Q: What surface does this nanobody cover on its target, an Alteromonadaceae protein of the polyketide cyclase / dehydrase and lipid transport family?

Target: MFSISVERTVDKPIAEVFRILSDHANYSQFKAVDKSRLVKEGNDESNGLGAVREIQAAGATLHEEIVAFEPPYLLGYIITYSKPLPYKHELGEIRLTEKAGKTHVHWRSRGHINIPLLGNWYFDKQVEKVGQRAFGSILKFIDNMPAPSAK

Starting nanobody: QVQLQESGGGLVQPGGSLRLSCSASGSIGRIIAMGWYRQALGKQRELVANILKTGVADYIDSVKGRFTISRDNAKNMVYLQMNSLKPEDTAVYFCNAYVLLDPDTGEIREYWGQGTQVTVSS

The predicted pose of the binder on its target:
């Protein structure tokens, strides 16, 4: 089983950090993501609950359904389609809190690469390593973005 | 690009033996694991056995003790020795490989052979 947990305090307001992380069609702005698009709009908000995003990264294609949407604090998602590795995804969660005028982000992903037998241990470790690097790089990018314009 | 080629399939009576071979060729990065899957008519493809680059192998319960997977890392070959064959082993057998194309990005690619028919009937 892979278990990714990445934390960073980002020097940006919580509403701005949440907006960036919930902007599903624009994840290609992050180095770790090659392409992104919104495959299905959410029930009440385009990026909200029930939205499905397609993420292409490192030769993989993932569809992620938004299963929790509580701005500006919580974005929850589950991988519902994946190639080439078959994910059995248990948890995808981005939780935000205000901390000393900044935003603390805790990004977790937990699951299993469903290739039966011994192969699963190897692939789970690879996904964990690559995923921790990708999540960390995304949060670092957001932290280092120029200050937002007046809003 | 990686190409997988199976051989060794055929018709055999119950209790008989066959040895399947699979070769990997082309431009490959690093093969992590190779394995055999099978698909019987009207059924979904199922894993039979896999083997890591290290030689660690595993099998589904229905073939344990009858089938042996092995590999030759220098030749990028994997073999499936099938003994004590039963009619329920009748299927198309596919070779499979997972390749780590880029260790920096973690890009993994899955490759399949075209399949080889194994038929076990009296």
């Amino acid at each position: 089983m892979f278990s990714i947990s990445v934390e960073r305090t980002v020097d940006k307001p919580i509403a701005e950090v949440f907006r960036i992380l919930s902007d599903h069609a624009n994840y290609s702005q992050f180095k770790a993501v090659d392409k992104s698009r919104l495959v299905k709009e959410g029930n009440d908000e385009s990026n909200g609950l029930g939205a499905v995003r397609e993420i292409q990264a490192a030769g993989a294609t993932l569809h992620e359904e938004i299963v929790a949407f509580e701005p500006p604090y919580l974005l929850g998602y589950i991988i519902t389609y994946s190639k080439p590795l078959p994910y059995k995804h248990e948890l995808g969660e981005i939780r935000l809190t205000e901390k000393a005028g900044k935003t603390h982000v805790h990004w977790r992903s937990r699951g299993h690469i469903n290739i039966p037998l011994l192969g699963n241990w190897y692939f789970d470790k690879q996904v964990e390593k690559v995923g921790q690097r990708a999540f960390g790089s995304i949060l670092k990018f957001i932290d280092n973005m120029p200050a937002p314009s007046a809003k | 690009q990686v190409q997988l080629q199976e051989s060794g399939g055929g018709l055999v009576q119950p209790g008989g033996s066959l040895r399947l071979s699979c070769s990997a060729s082309g431009s490959i990065g690093r093969i992590i694991a190779m394995g055999w899957y099978r698909q019987a008519l009207g059924k979904q493809r199922e894993l039979v056995a896999n083997i890591l680059k290290t030689g660690v192998a595993d099998y589904i319960d229905s073939v344990k003790g009858r089938f042996t997977i092995s590999r030759d890392n220098a030749k990028n070959m994997v073999y499936l020795q099938m003994n004590s064959l039963k009619p329920e082993d009748t299927a198309v057998y596919f070779c499979n490989a997972y390749v780590l194309l880029d260790p920096d990005t973690g890009e993994i690619r899955e490759y399949w052979g075209q399949g080889t028919q194994v038929t076990v009937s009296s």

A: It covers a largely hydrophobic patch including the target's loop residues Leu85, Ile115, Pro116 and Leu117 and helical Tyr122 and Phe123. The binder's CDR3 loop also reaches target Ala58, Gly59 and Arg133. Numbering is sequential along each chain, not by an antibody scheme. All structures and binding changes here are computed, not measured.

Q: Does the variant with Ile32 to Leu, Tyr59 to Gln, Leu100 to Asp and Gly106 to Lys enhance binding?

A: No, it reduces predicted binding, and the starting design stays. Binder Ile32 originally rests against target Tyr122 and Phe123, while the other positions only graze the surface. The variant has no reliable modelled placement, so contacts cannot identify the cause.

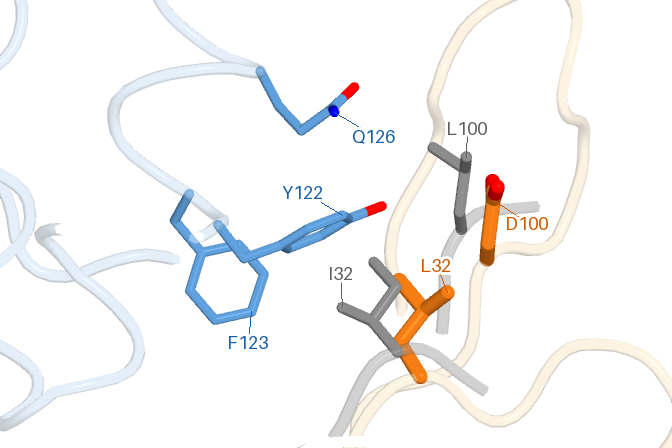
Ile32 to Leu and Leu100 to Asp near target Tyr122, Phe123 and Gln126, with old side chains gray, new ones orange and target residues blue. Each close-up shows one of several predicted models, with close polar atoms joined by dashes; the discussion ignores those that don't recur across predictions.

Q: Will Leu52 to Thr, Tyr98 to Phe and Leu100 to Glu let the binder engage more strongly?

A: Yes, far more strongly in the prediction, making this the running best. Binder Thr52 lies against target Leu117 and Trp121, where leucine only brushed Leu118. Phe98 keeps tyrosine's contacts with target Leu85, Ile115 and Phe123 and adds Leu118; shedding the hydroxyl plausibly suits these oily neighbours. Glu100 hydrogen-bonds to target Tyr122 and Gln126, which leucine hardly reached. No substitution can be credited alone.

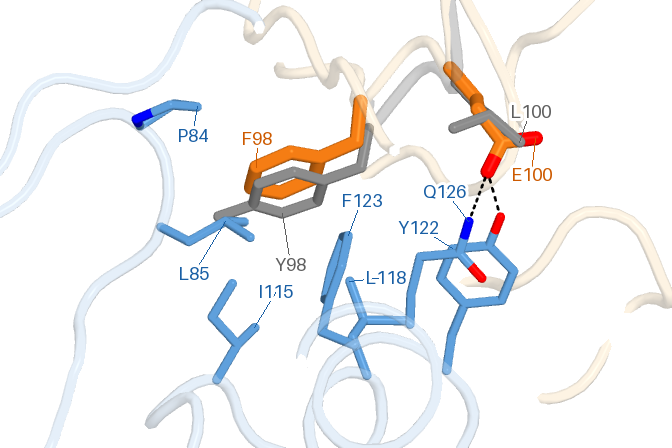
Tyr98 to Phe and Leu100 to Glu among target Leu85, Ile115, Leu118, Tyr122, Phe123 and Gln126.

Q: Do Val56 to Phe, Glu100 to Gln and Glu107 to Ser give the target a stronger partner than the running best?

A: No, a much weaker one is predicted, and it is dropped. Beforehand, binder Val56 skims target Leu117, Glu100 bonds to target Tyr122 and Gln126, and Glu107 sits against target Ala58 and Gly59. What replaces those contacts is uncertain.

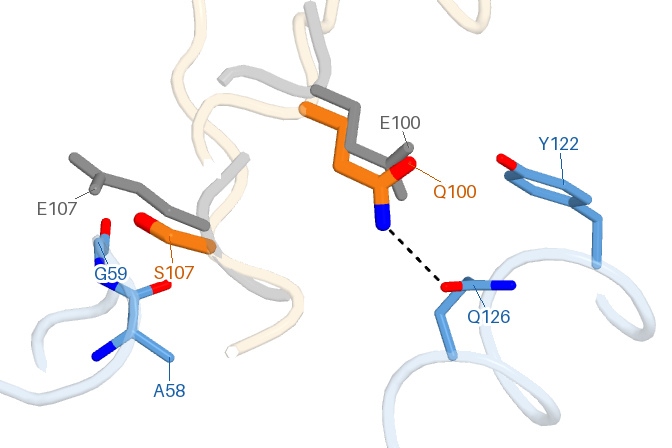
Glu107 to Ser and Glu100 to Gln beside target Ala58, Gly59, Tyr122 and Gln126.

Q: Predict the consequence of Ala33 to Ile, Glu100 to Tyr and Thr105 to Val.

A: Probably far weaker engagement, so none is kept. Binder Ala33 nestles against target Leu118, Glu100 makes its hydrogen bonds, and Thr105 grazes target Ala58 and Val130. Extra bulk at binder position 33 might crowd the interface, but no dependable structure emerges to show it.

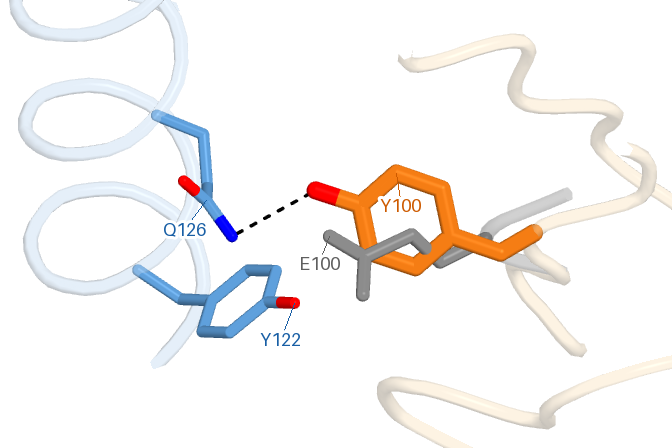
Glu100 to Tyr beside target Tyr122 and Gln126.

Q: Which direction does affinity move with Ile32 to Tyr, Lys53 to Ser, Val56 to Ile and Ile108 to Leu?

A: Upward, as computed, giving a new running best. Binder Tyr32 retains packing against target Tyr122 and Phe123, reaches Gln126, and adds backbone-involving hydrogen bonds with Tyr122. Ser53 also bonds to target Tyr122, whereas lysine merely brushed Trp121. Ile56 exchanges a faint touch on target Leu117 for packing against Trp121, and Leu108 shifts from target Phe123 to Leu85 and Gln126. Nearby, binder Ala33 moves from target Leu118 to Tyr122 and Phe123. Together these suggest a closer fit around the target's aromatics.

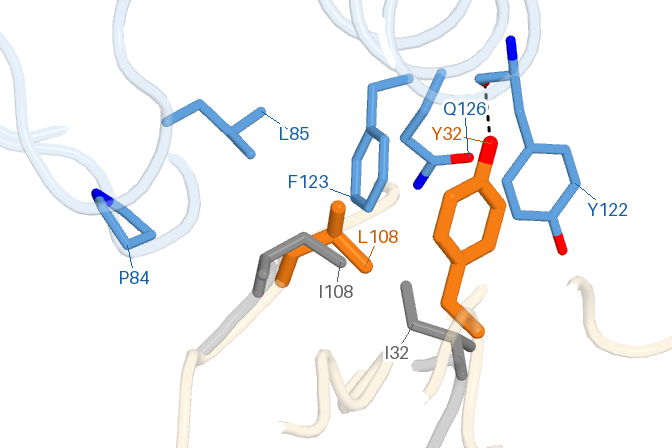
Ile108 to Leu and Ile32 to Tyr with target Pro84, Leu85, Tyr122, Phe123 and Gln126.

Q: Do Tyr32 to Ser, Glu107 to Arg and Leu108 to Phe enhance binding?

A: No, they sharply reduce predicted binding and are discarded. They remove the ring lying against target Tyr122 and Phe123, reverse a charge beside target Ala58 and Gly59, and add bulk by target Leu85 and Gln126. Without a trustworthy placement, any could be responsible.

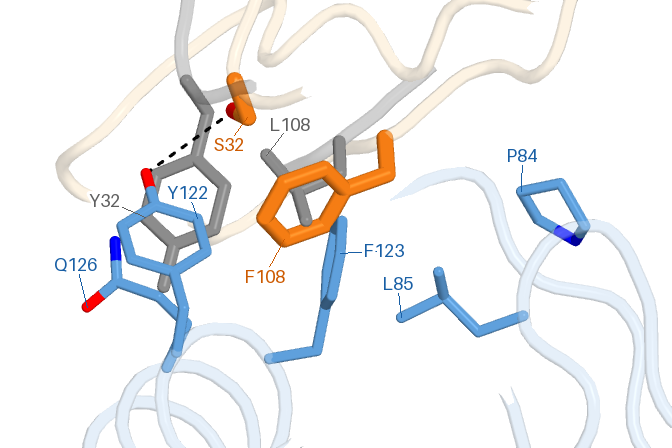
Leu108 to Phe and Tyr32 to Ser near target Leu85, Tyr122, Phe123 and Gln126.

Q: Will Ile51 to Glu, Ser53 to Phe and Tyr59 to Trp let the binder engage more strongly?

A: No, it is expected to engage far less strongly, so the running best stands. Binder Ile51 and Tyr59 only skim target Leu118 and Leu117, respectively, while Ser53 bonds to target Tyr122. Losing that small polar side chain may matter, though the new contacts are unresolved.

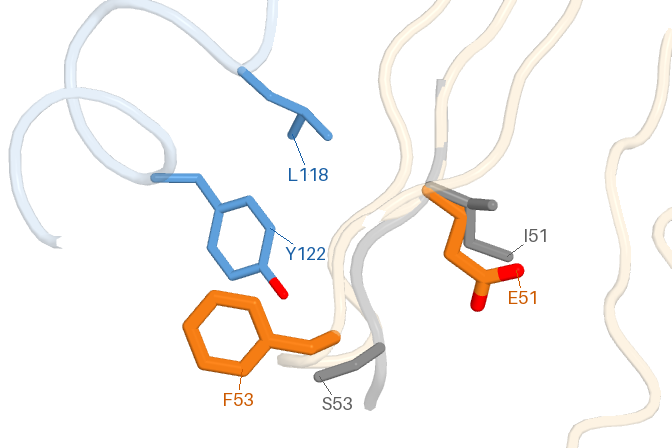
Ser53 to Phe and Ile51 to Glu, overlaid on the earlier design's pose, near target Leu118 and Tyr122.

Q: Do Tyr59 to Val and Pro103 to Asp give the target a stronger partner?

A: Yes, a stronger predicted partner, which becomes the running best. Binder position 59 still only grazes target Leu117. Asp103 makes a backbone hydrogen bond to target Arg133, which proline scarcely touched, and binder Leu108 gains a backbone-to-backbone bond with target Ala58. Removing proline's constraint may let CDR3 settle, although neither substitution is isolated.

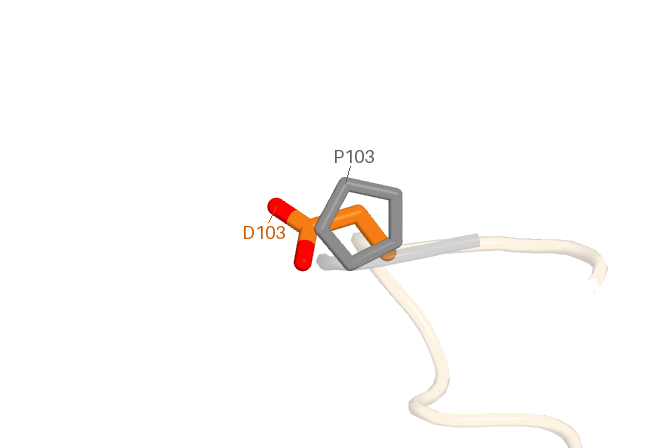
Pro103 to Asp, with no target residue close enough to draw.

Q: What do you predict for Tyr32 to Leu, Thr52 to Leu and Leu108 to Ile?

A: Probably much weaker engagement, so they are set aside. Binder Leu32 still meets target Tyr122 and Phe123 but lacks tyrosine's hydrogen bonds. Leu52 loses target Trp121, and Ile108 keeps its backbone bond while trading target Gln126 for Leu85. Binder Ser53 also loses its bonds to target Tyr122, suggesting that hydrophobic contact alone serves this area poorly.

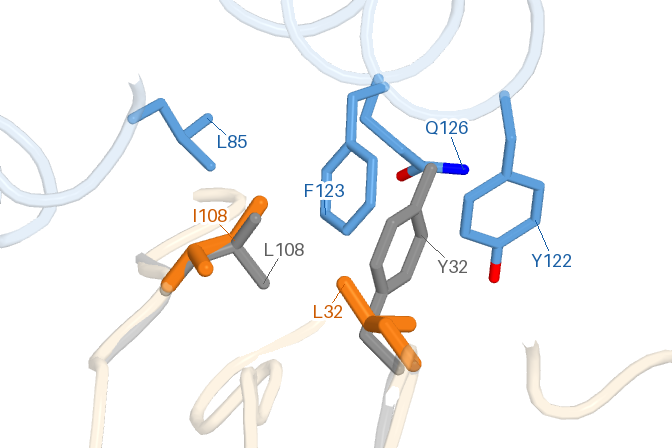
Leu108 to Ile and Tyr32 to Leu beside target Leu85, Tyr122, Phe123 and Gln126.

Q: Which way does affinity go with Val99 to Ile, Glu100 to Leu and Asp104 to Glu?

A: Predicted affinity stays roughly put, and the running best remains. Binder position 99 has no persistent contact either way, and Glu104 preserves the backbone bond to target Arg133. Leu100 gives up the hydrogen bond to target Gln126, as does binder Gly106, apparently at little cost.

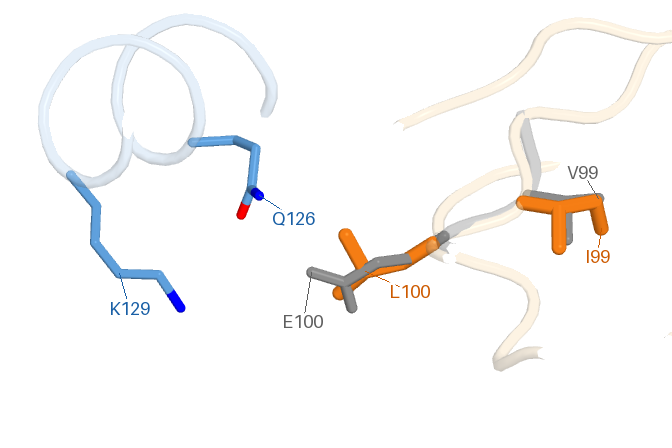
Glu100 to Leu and Val99 to Ile with target Gln126 and Lys129.

Q: Does combining Thr52 to Leu, Val59 to Tyr, Glu100 to Leu and Leu108 to Ile enhance binding?

A: No, modelled binding falls steeply, and the variant is dropped. Beforehand, binder Thr52 fits against target Leu118, Trp121 and Tyr122, and Leu108 meets target Ala58 and Gln126; afterwards, no convincing arrangement emerges. Leu52 and Ile108 also appear together in an earlier large loss, casting suspicion on them without separating them.

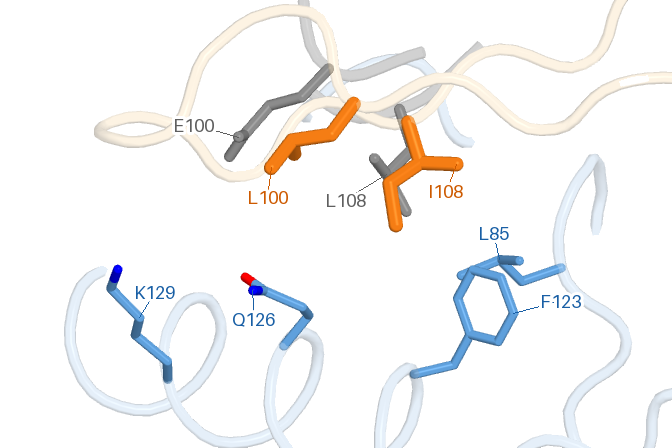
Leu108 to Ile and Glu100 to Leu near target Leu85, Phe123, Gln126 and Lys129.

Q: Will Arg30 to Ser and Asp104 to Glu let the binder engage more strongly?

A: No, about as strongly by prediction, so neither is adopted. Binder position 30 makes no lasting contact before or after. Position 104 bonds to target Arg133 through its backbone, which probably explains why either acidic side chain serves.

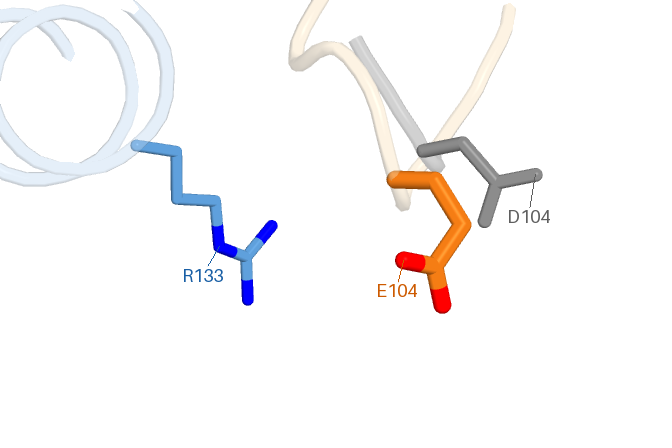
Asp104 to Glu beside target Arg133.

Q: Do Glu100 to Val, Asp104 to Leu, Leu108 to Asn and Glu110 to Ser make a stronger partner?

A: No, a far weaker one is predicted, leaving the running best in place. The original residues bond to target Gln126, Arg133 and Ala58 and lean on target Pro84, respectively. The variant strips acidic groups from CDR3 and makes a packing leucine polar, but its placement is too uncertain to assign blame.

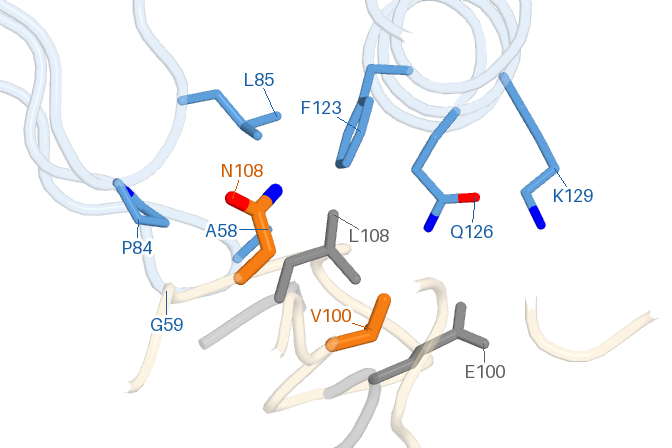
Leu108 to Asn and Glu100 to Val, overlaid on the earlier design's pose, near target Ala58, Pro84, Leu85, Phe123 and Gln126.

Q: Predict the effect of just Glu100 to Leu and Asp104 to Glu.

A: Probably no real change in engagement, and the running best stays. The backbone bond to target Arg133 survives, while target Gln126 loses its bonds with binder positions 100 and 106 and its packing with Leu108. Since Glu104 looks neutral elsewhere, glutamate at binder position 100 seems dispensable in this setting.

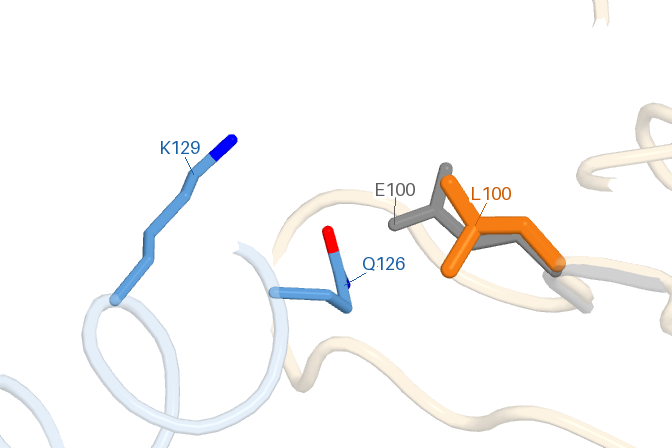
Glu100 to Leu beside target Gln126 and Lys129.

Q: Where does affinity move with Tyr32 to Asp, Ser53 to Ile, Val59 to Thr and Thr105 to Phe?

A: Far downward in the prediction, so none carries forward. Binder Asp32 still bonds to target Tyr122 but loses Phe123 and Gln126. Ile53 forfeits serine's bonds to target Tyr122, and position 59 remains marginal. Where threonine made only glancing contact, binder Phe105 lies against target Lys31, Ala32, Arg133, Ala134 and Ser137. Binder Asp104 gains a salt bridge to target Lys31, while binder Glu100 and Asp103 lose their hydrogen bonds. The new contacts apparently cannot repay the losses.

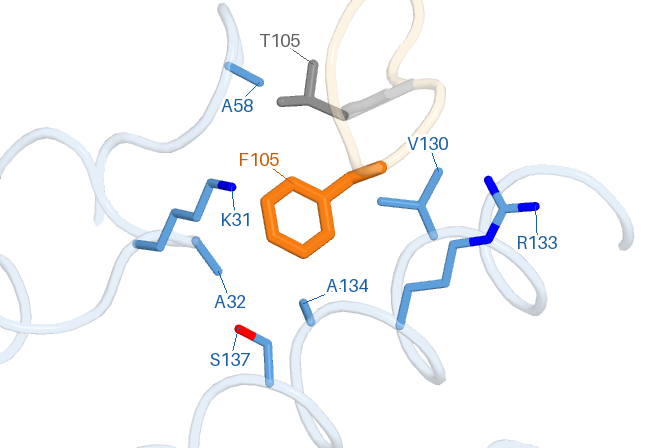
Thr105 to Phe among target Lys31, Ala32, Arg133, Ala134 and Ser137.

Q: Which design is best overall?

A: The one that accumulates Tyr32, Thr52, Ser53, Ile56, Val59, Phe98, Glu100, Asp103 and Leu108. It is predicted to bind far better than the start, with a confidently modelled interface.

Final nanobody: QVQLQESGGGLVQPGGSLRLSCSASGSIGRIYAMGWYRQALGKQRELVANITSTGIADVIDSVKGRFTISRDNAKNMVYLQMNSLKPEDTAVYFCNAFVELDDDTGELREYWGQGTQVTVSS

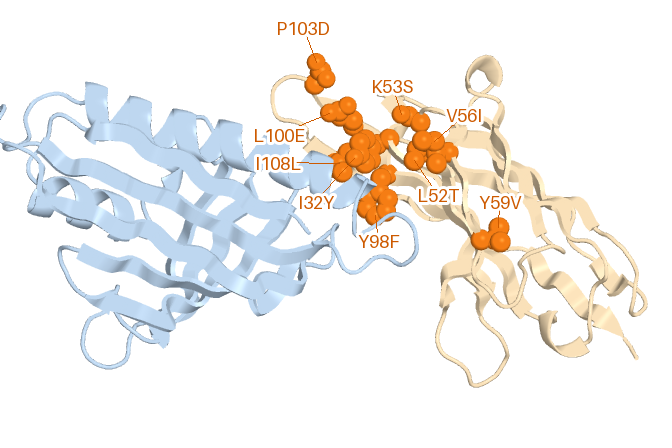
The whole final complex, with the target pale blue, the binder pale orange and side chains that differ from the start as orange spheres.

Q: What does this target want from a binder?

A: The predictions favor hydrophobic packing combined with hydrogen bonds around target Tyr122, though grouped substitutions make each preference an inference. On the binder, that means tyrosine at 32, small residues at 33, 52 and 53, the latter two bearing hydroxyls, and isoleucine at 56 against target Trp121. Binder Phe98 suits the patch around target Leu85, Ile115 and Phe123, while binder Leu47, Asn50 and Asp58, never varied, cover the target loop around Leu117.

In CDR3, they favor leucine at 108 and backbone bonds to target Ala58 and Arg133. Binder position 100 tolerates glutamate or leucine, and 104 either acid. They disfavor combinations that remove the binder's ring at 32 or put larger hydrophobic side chains at 52 or 53, even when new contacts form elsewhere.